Biochemist: A loop tryptophan, flanked by an arginine and a glutamate, stands out on our target, a DUF1828 domain-containing protein from Streptosporangiaceae. The target sequence is: MIEIDGPFYRVSESGFEMLIPRWEGYEPETAEEADATIVFPDGSRRYATFMTLDVVRRIMDKDVRTGESLGGRYFWCSDLIIIRDVGFESMAAVIRDLISSGDIEGACGLLDPLDGDDEEIEIRRS

The starting design is a helical minibinder of 80 residues: MTKEEIKEEIKDKIILLIYLVKRYKKNKGMRDMVFKKFEGFLNSLNKEQGEVVKEILDELSKKYPKEIMDKLKEIHKKKF

In silico complex, binder last:
């Protein structure tokens, strides 16, 4: 279930929710990338960065033009999950599968519960 | 939506943008994509809203890193 919650889309699942920032022209059904905070029932939070291969290619192509990342010779991002299918439903399915396989802790970095930036955003959300 | 609600919505988006830039501290490509999203956001605003963004950026500059805030101000000035 996808709801609007202030500056976020809130994707509610059995056993977790995802908070994904909203942007103009950015739609849940067609999103090619997302910066997701995964919130668990015990209050712990993890981070995932979803991208299609097209998004990665566009970034690396830009880096060739600008000279960044050794002229586009590499791309890296912590907590990166490459997806084939666009949209938040696809991303949620990936998180469900990672939890089921026991891989969520290796794939998604743990967030500090007292991160000041996260607290600022959470206060404005409520 | 009232003028105050619009201002708060704009402020929320800018704070979120600052958060994402900090999260991508070690990945310039991703930071550039976040800044490009800010440019796109500014393109949707009228002149009056552009002045509100300036006020918000000045206010937030007291709390958030100078490098980030200077880049956001640069982008804003280029548009407005």
């Amino acid at each position: 279930m996808i709801e609007i919650d202030g500056p976020f889309y809130r994707v509610s699942e059995s056993g977790f929710e995802m908070l994904i920032p909203r942007w103009e022209g950015y739609e849940p059904e067609t999103a090619e990338e997302a910066d997701a905070t995964i919130v668990f029932p015990d209050g712990s939070r993890r981070y995932a960065t979803f991208m299609t291969l097209d998004v990665v290619r566009r970034i690396m192509d830009k880096d060739v033009r600008t000279g960044e990342s050794l002229g586009g010779r590499y791309f890296w991002c912590s907590d990166l999950i490459i997806i084939r299918d666009v949209g938040f439903e696809s991303m949620a399915a990936v998180i469900r599968d990672l939890i089921s396989s026991g891989d969520i802790e290796g794939a998604c970095g743990l967030l500090d519960p007292l991160d000041g930036d996260d607290e600022e955003i959470e206060i404005r959300r409520s | 939506m009232t003028k105050e609600e619009i201002k708060e919505e704009i402020k929320d988006k800018i704070i979120l943008l600052i958060y994402l830039v900090k999260r991508y501290k070690k990945n310039k490509g991703m930071r550039d994509m976040v800044f490009k999203k800010f440019e796109g956001f500014l393109n949707s605003l009228n002149k009056e809203q552009g002045e509100v963004v300036k006020e918000i950026l000045d206010e937030l500059s007291k709390k958030y890193p100078k490098e980030i805030m200077d880049k956001l101000k640069e982008i804003h000035k280029k548009k407005f």

Structural biologist: Both the structures and the effects on binding are computed, not measured, so they may be mistaken.

Biochemist: What does Lys37→Tyr do in the binder's second helix?

Structural biologist: The predicted effect is negative. Neither the start nor this variant has a reliable placement on the target, so contacts cannot explain it.

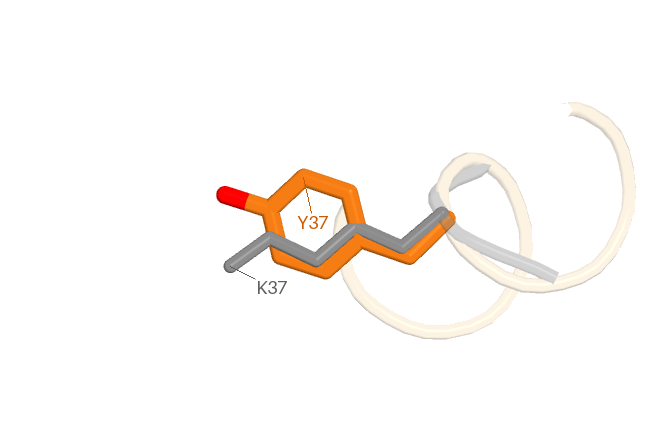
Lys37→Tyr, with the old binder overlaid on the new pose, the old side chain gray and the new orange; target residues, blue elsewhere, are too distant to draw. These views use one predicted model apiece and draw its polar contacts as dashes; only those that persist from model to model count as bonds in the text.

Biochemist: And Lys28→Ile, at the beginning of that helix?

Structural biologist: It scores below the start. A flexible, charged side chain becomes branched and nonpolar, but the binder's position remains too uncertain to say why that matters.

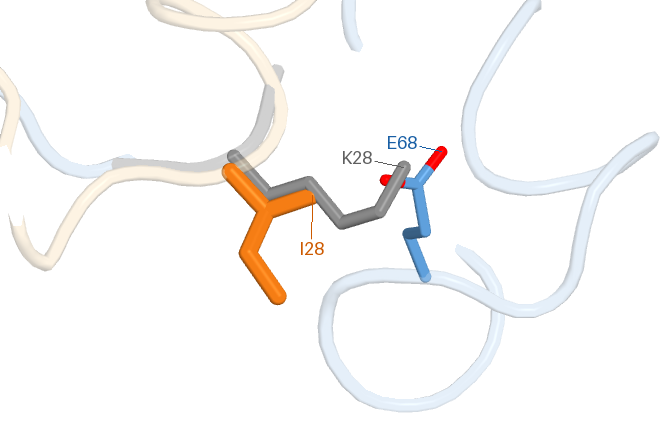
Lys28→Ile with target Glu68.

Biochemist: What about reversing a charge in the same helix, Lys36→Asp?

Structural biologist: Predicted binding is improved, and this becomes the current lead. The binder now has a defined pose, with Asp36 just grazing target Lys62. Removing a positive charge near that lysine may help in this setting, though the contact is thin evidence.

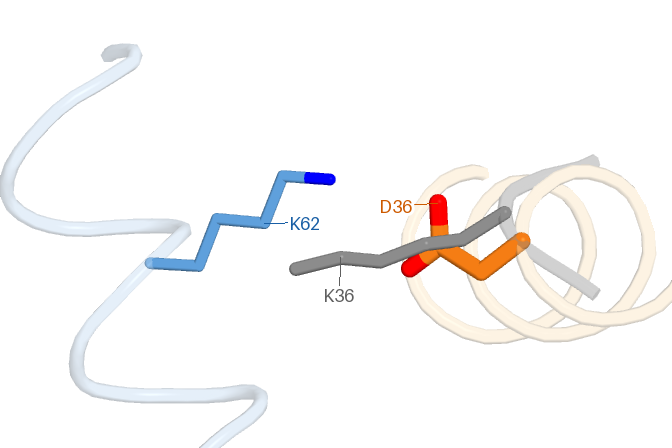
Lys36→Asp with target Lys62.

Biochemist: How does Asn27→Phe, in the loop after the first helix, fare together with Lys63→Arg in the third?

Structural biologist: There is a large predicted loss. Binder Asn27 lies against target Trp76 and hydrogen-bonds to its backbone, while binder Lys63 has no lasting partner. With both mutations, the pose becomes uncertain. Phenylalanine's side chain cannot make that bond, which is a plausible cause, but neither mutation appears alone.

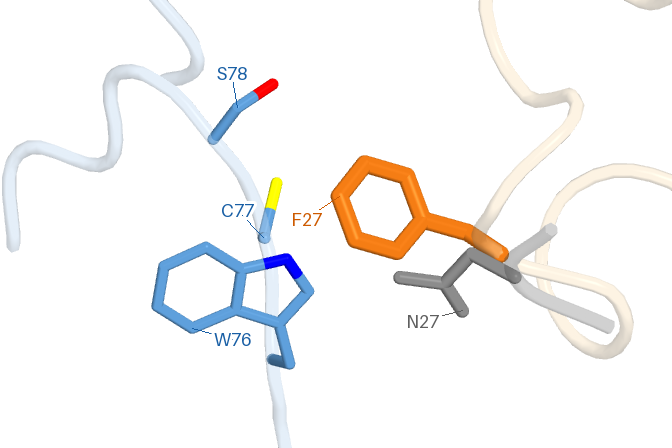
Asn27→Phe with target Trp76, Cys77 and Ser78.

Biochemist: What happens with Asp12→Asn in the first helix?

Structural biologist: Predicted binding is essentially unchanged, and the current lead keeps aspartate. Asp12 forms a salt bridge with target Arg124, whereas neutral asparagine only brushes target Pro7. That bridge seems dispensable here.

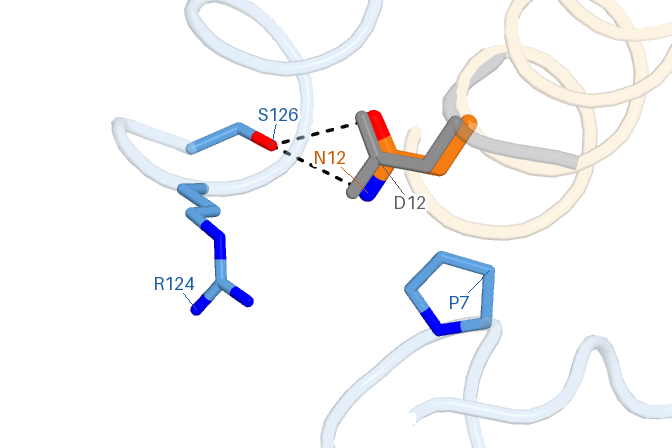
Asp12→Asn with target Pro7, Arg124 and Ser126.

Biochemist: And one turn along, Leu16→Ala?

Structural biologist: That gives a predicted gain and is carried forward. Leucine rests on target Phe8 and Pro21; alanine sits against Pro7 and Pro21 in a shifted pose. Binder Glu9 gains a salt bridge to target Arg22, while binder Lys13 loses both a backbone hydrogen bond and a like-charge encounter with that arginine. The smaller side chain may let the helix settle more comfortably.

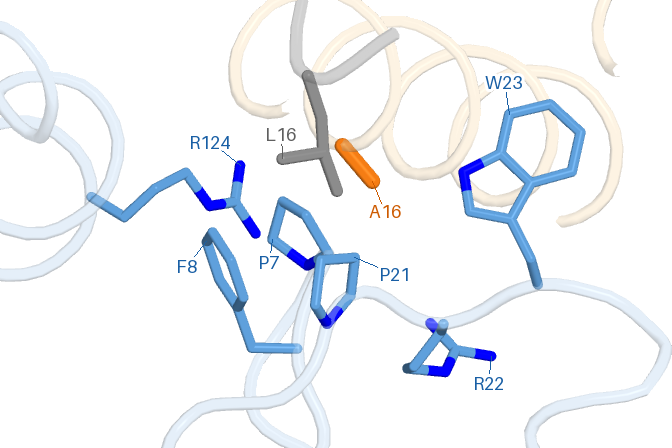
Leu16→Ala with target Pro7, Phe8, Pro21 and Arg22.

Biochemist: What comes of Met30→Val in the second helix?

Structural biologist: It scores far below the current lead. Methionine touches target Met51, Phe75 and Cys77. Valine keeps the first two but loses Cys77, and the binder moves. This nonpolar patch probably suits a long, flexible side chain better than a short, branched one.

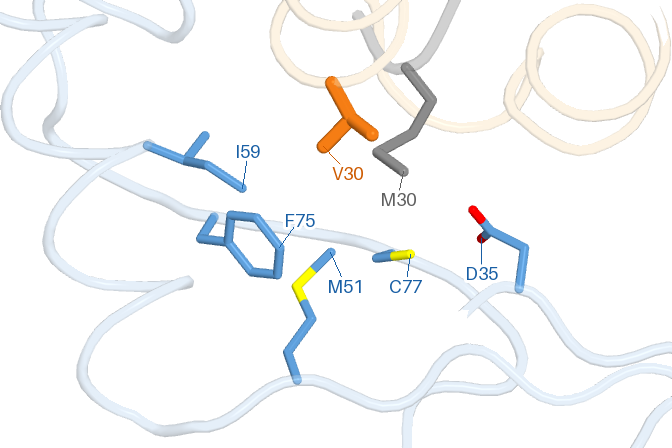
Met30→Val with target Met51, Phe75 and Cys77.

Biochemist: What about Met30→Leu, paired with Leu20→Ile in the first helix?

Structural biologist: Predicted binding is sharply reduced. Leu30 meets target Ile59 and Cys77, giving up Met51 and Phe75. Ile20 keeps target Pro21 but loses Asp35, and the pose shifts. Both swaps preserve nonpolar character, so shape appears to matter, though their effects cannot be separated.

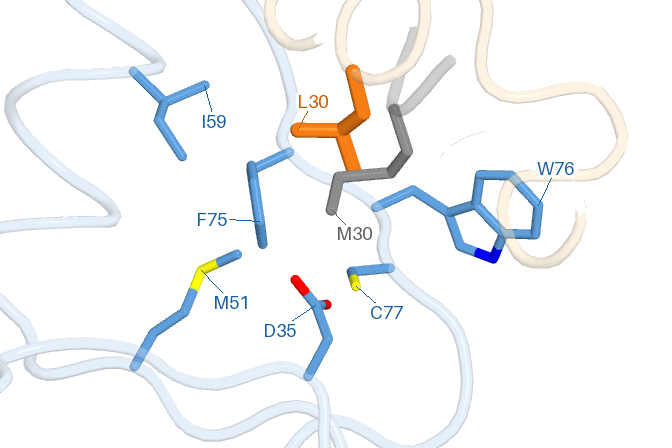
Met30→Leu with target Met51, Ile59, Phe75 and Cys77.

Biochemist: How does Ile15→Tyr do in the first helix?

Structural biologist: Its predicted effect is negative. Isoleucine spans target Pro7 and Glu120, while tyrosine lies against Glu120 and Arg124. Binder Ala16 also loses Pro7, suggesting that the larger ring disturbs the close fit around that proline.

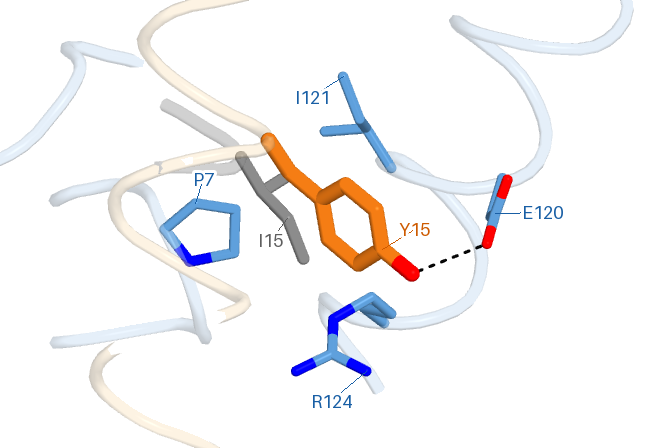
Ile15→Tyr with target Pro7, Glu120 and Arg124.

Biochemist: And Gly29→Val, early in the second helix?

Structural biologist: This variant scores above the current lead and replaces it. Glycine has no persistent contact, whereas valine nestles against target Asp63 and Glu68. Binder Arg23 also changes partners, gaining a salt bridge to target Asp79. The added contact surface, a less flexible backbone or that rearrangement could each contribute.

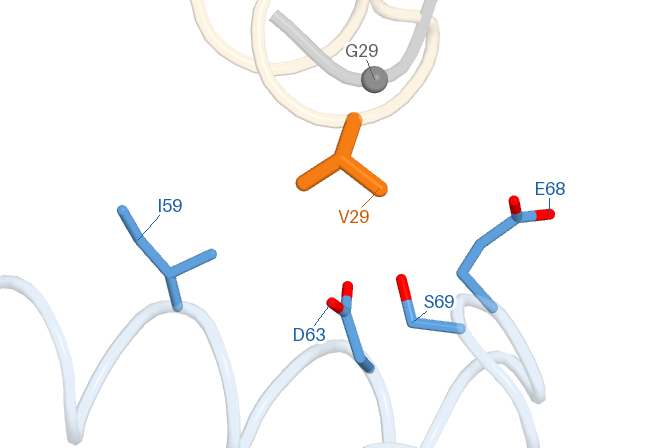
Gly29→Val with target Ile59, Asp63 and Glu68.

Biochemist: What follows from Lys13→Tyr in the first helix?

Structural biologist: A large predicted loss. Lysine lies along target Trp23; tyrosine instead meets Pro7, Phe8 and Pro21 and hydrogen-bonds to the backbone of target Arg22. The pose changes, and binder Glu9 and Asp12 lose contacts. The ring seems to win its new partners at its neighbours' expense.

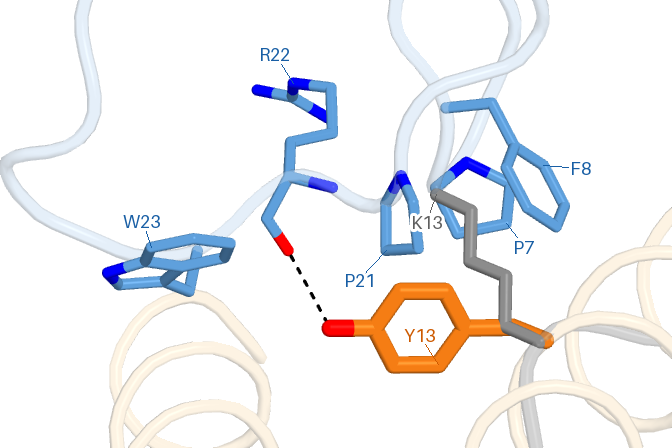
Lys13→Tyr, with the old binder overlaid on the new pose, beside target Pro7, Phe8, Pro21, Arg22 and Trp23.

Biochemist: And Glu8→Lys, earlier in that helix?

Structural biologist: The predicted effect is strongly negative. Glutamate has no regular target partner, and lysine only skims target Gly6. Elsewhere, binder Arg23 replaces Tyr24 in hydrogen-bonding to target Thr49, and binder Phe41 leaves target Trp23. These changes do not readily explain so large a drop.

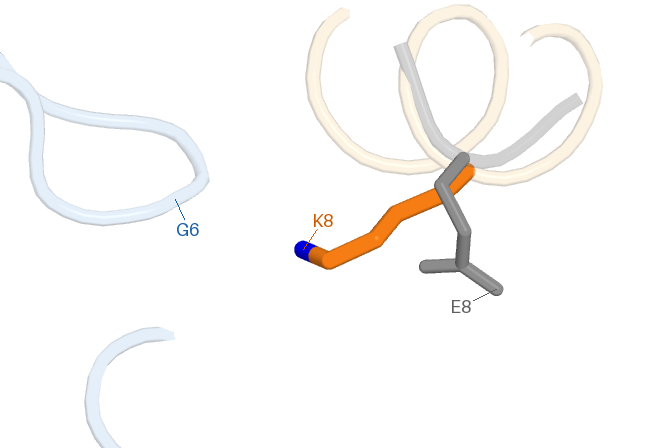
Glu8→Lys with target Gly6.

Biochemist: What do Asp36→Lys and Phe41→Leu do together in the second helix?

Structural biologist: Predicted binding is improved, and both enter the current lead. Restoring Lys36 gives up the salt bridge that aspartate by now makes with target Lys62, so that bridge is not essential. Position 41 moves from target Trp23 to Glu24, while binder Leu20 picks up Trp23. The fit around the tryptophan may be better, but neither mutation can take sole credit.

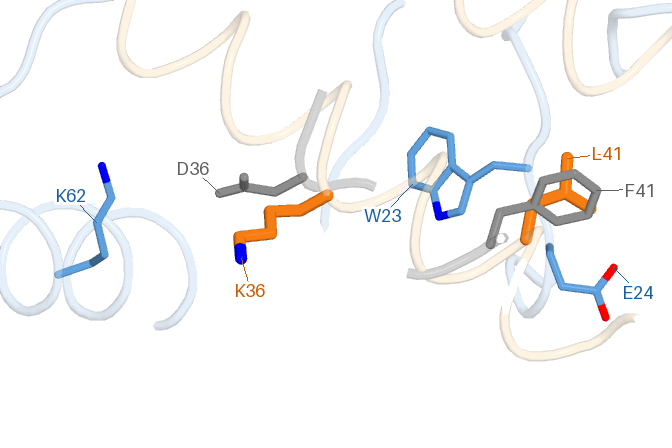
Phe41→Leu and Asp36→Lys with target Trp23, Glu24 and Lys62.

Biochemist: What about Leu41→Met at that same spot?

Structural biologist: It scores below the current lead. Methionine does not maintain leucine's contact with target Glu24, and binder Ser44 loses that partner too. Leucine's more compact shape may sit more steadily against this loop.

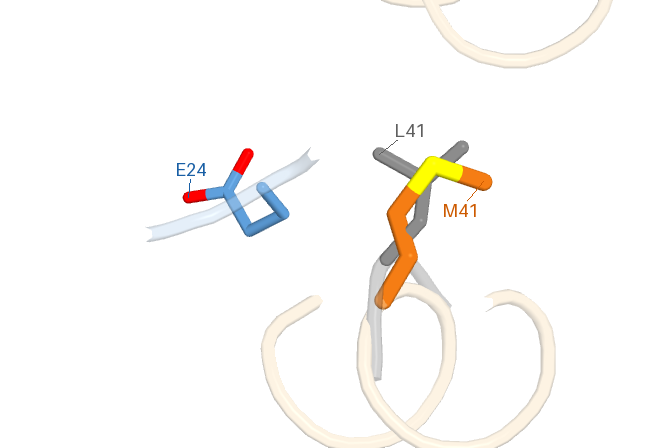
Leu41→Met with target Glu24.

Biochemist: How do Ile15→Ser in the first helix and Val29→Ile in the second fare?

Structural biologist: Together they greatly reduce predicted binding. Ser15 loses target Glu120 and scarcely reaches Pro7. Ile29 meets target Phe75 instead of Asp63 and Glu68, and the binder shifts. Too little nonpolar surface at one position, too much bulk at the other, or both could be responsible.

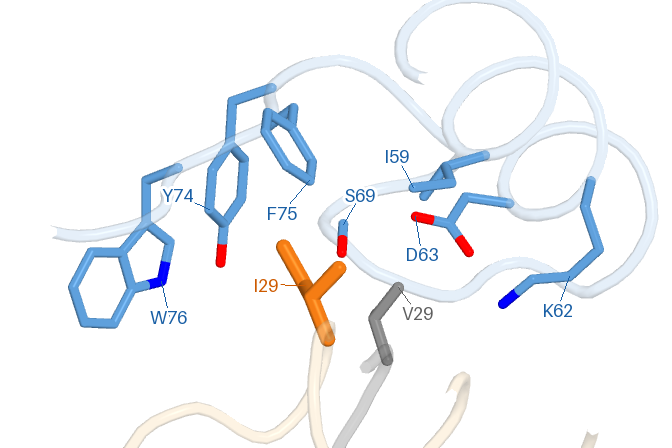
Val29→Ile with target Ile59, Asp63 and Phe75.

Biochemist: And Met33→Glu in the binder's second helix?

Structural biologist: The predicted effect is positive, so the mutation stays. Both side chains lean on target Ile59, and the contacts offer no clear explanation. Glutamate might suit a partly exposed position near target Lys62, but no salt bridge appears.

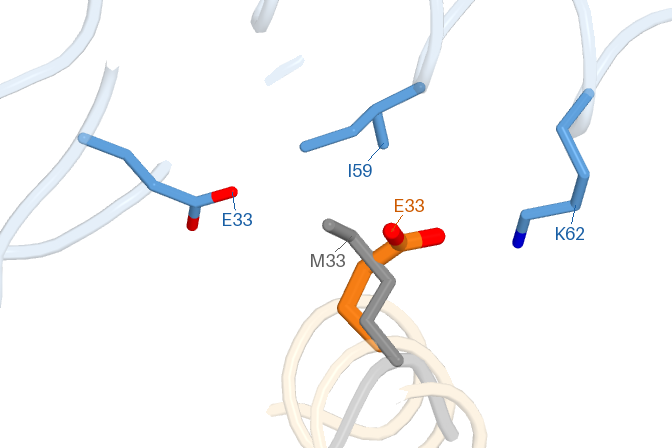
Binder Met33→Glu with the target's Glu33, Ile59 and Lys62.

Biochemist: What about Asp12→Met with Leu20→Trp, both in the first helix?

Structural biologist: That pair scores far below the current lead. Met12 keeps target Gly6 and Pro7 but loses the salt bridge to Arg124. Trp20 retains target Pro21, Trp23 and Asp35 and adds a hydrogen bond to Asp35, while binder Ala16 loses target Pro7. Since Asp12→Asn is tolerated in an earlier lead, tryptophan's bulk is a reasonable suspect, though unproven.

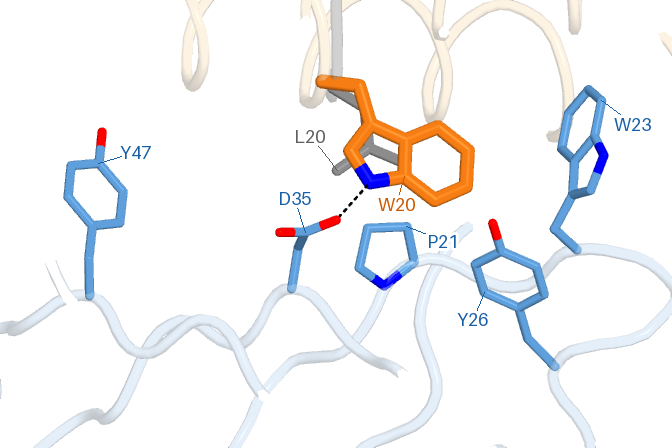
Leu20→Trp with target Pro21, Trp23 and Asp35.

Biochemist: What does Ser44→Ala do in the second helix?

Structural biologist: It brings a predicted loss. Serine and alanine both touch target Glu24, so the contacts leave this unexplained. The hydroxyl may simply suit those polar surroundings better.

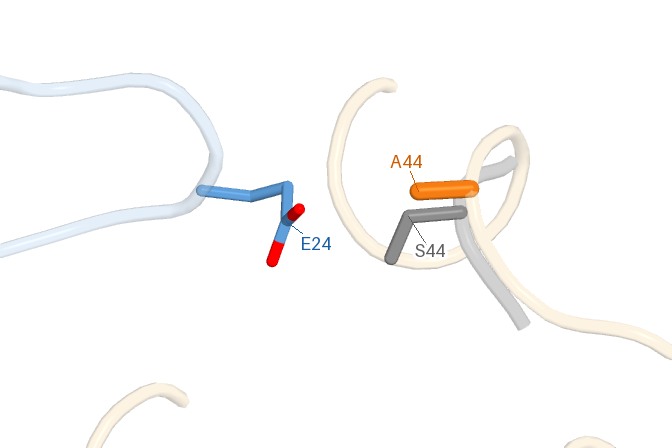
Ser44→Ala with target Glu24.

Biochemist: Which design comes out best overall?

Structural biologist: The one carrying Leu16→Ala, Gly29→Val, Met33→Glu and Phe41→Leu, with position 36 back at its original lysine. Its predicted binding is greatly improved over the start, and its interface is confidently modelled. Its sequence is: MTKEEIKEEIKDKIIALIYLVKRYKKNKVMRDEVFKKFEGLLNSLNKEQGEVVKEILDELSKKYPKEIMDKLKEIHKKKF

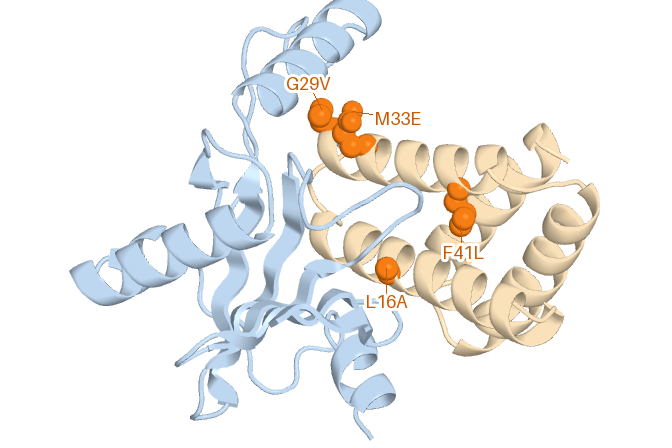
The whole final complex, with the target pale blue, the binder pale orange and the side chains that differ from the start as orange spheres.

Biochemist: So what does this target want from a binder?

Structural biologist: The predictions favor a first helix that fits closely over target Pro7 and Pro21, using a small alanine at binder position 16 between the medium-sized, nonpolar Ile15 and Leu20. Binder Lys13 lies along target Trp23 and pairs with Glu24. Further salt bridges join binder Glu9, Lys22 and Arg23 to target Arg22, Glu120 and Asp79, respectively, and binder Tyr19 and Tyr24 hydrogen-bond to target Thr37 and Asp35, although no variant tests those five binder positions.

Beyond that helix, the favored design uses Asn27 to hydrogen-bond to the backbone of target Trp76, Val29 to meet target Asp63, and a flexible Met30 to reach target Met51 and Phe75. Binder Glu33 sits by target Ile59, with binder Leu41 and Ser44 against target Glu24.

The predictions argue against tyrosine at binder positions 13 or 15, lysine at 8, valine at 30, methionine at 41 and alanine at 44. Changes at 20 and 27 also look risky, though that evidence comes only from paired mutations. Overall, they favor side chains sized to preserve their neighbours' fit over larger ones that add contacts of their own.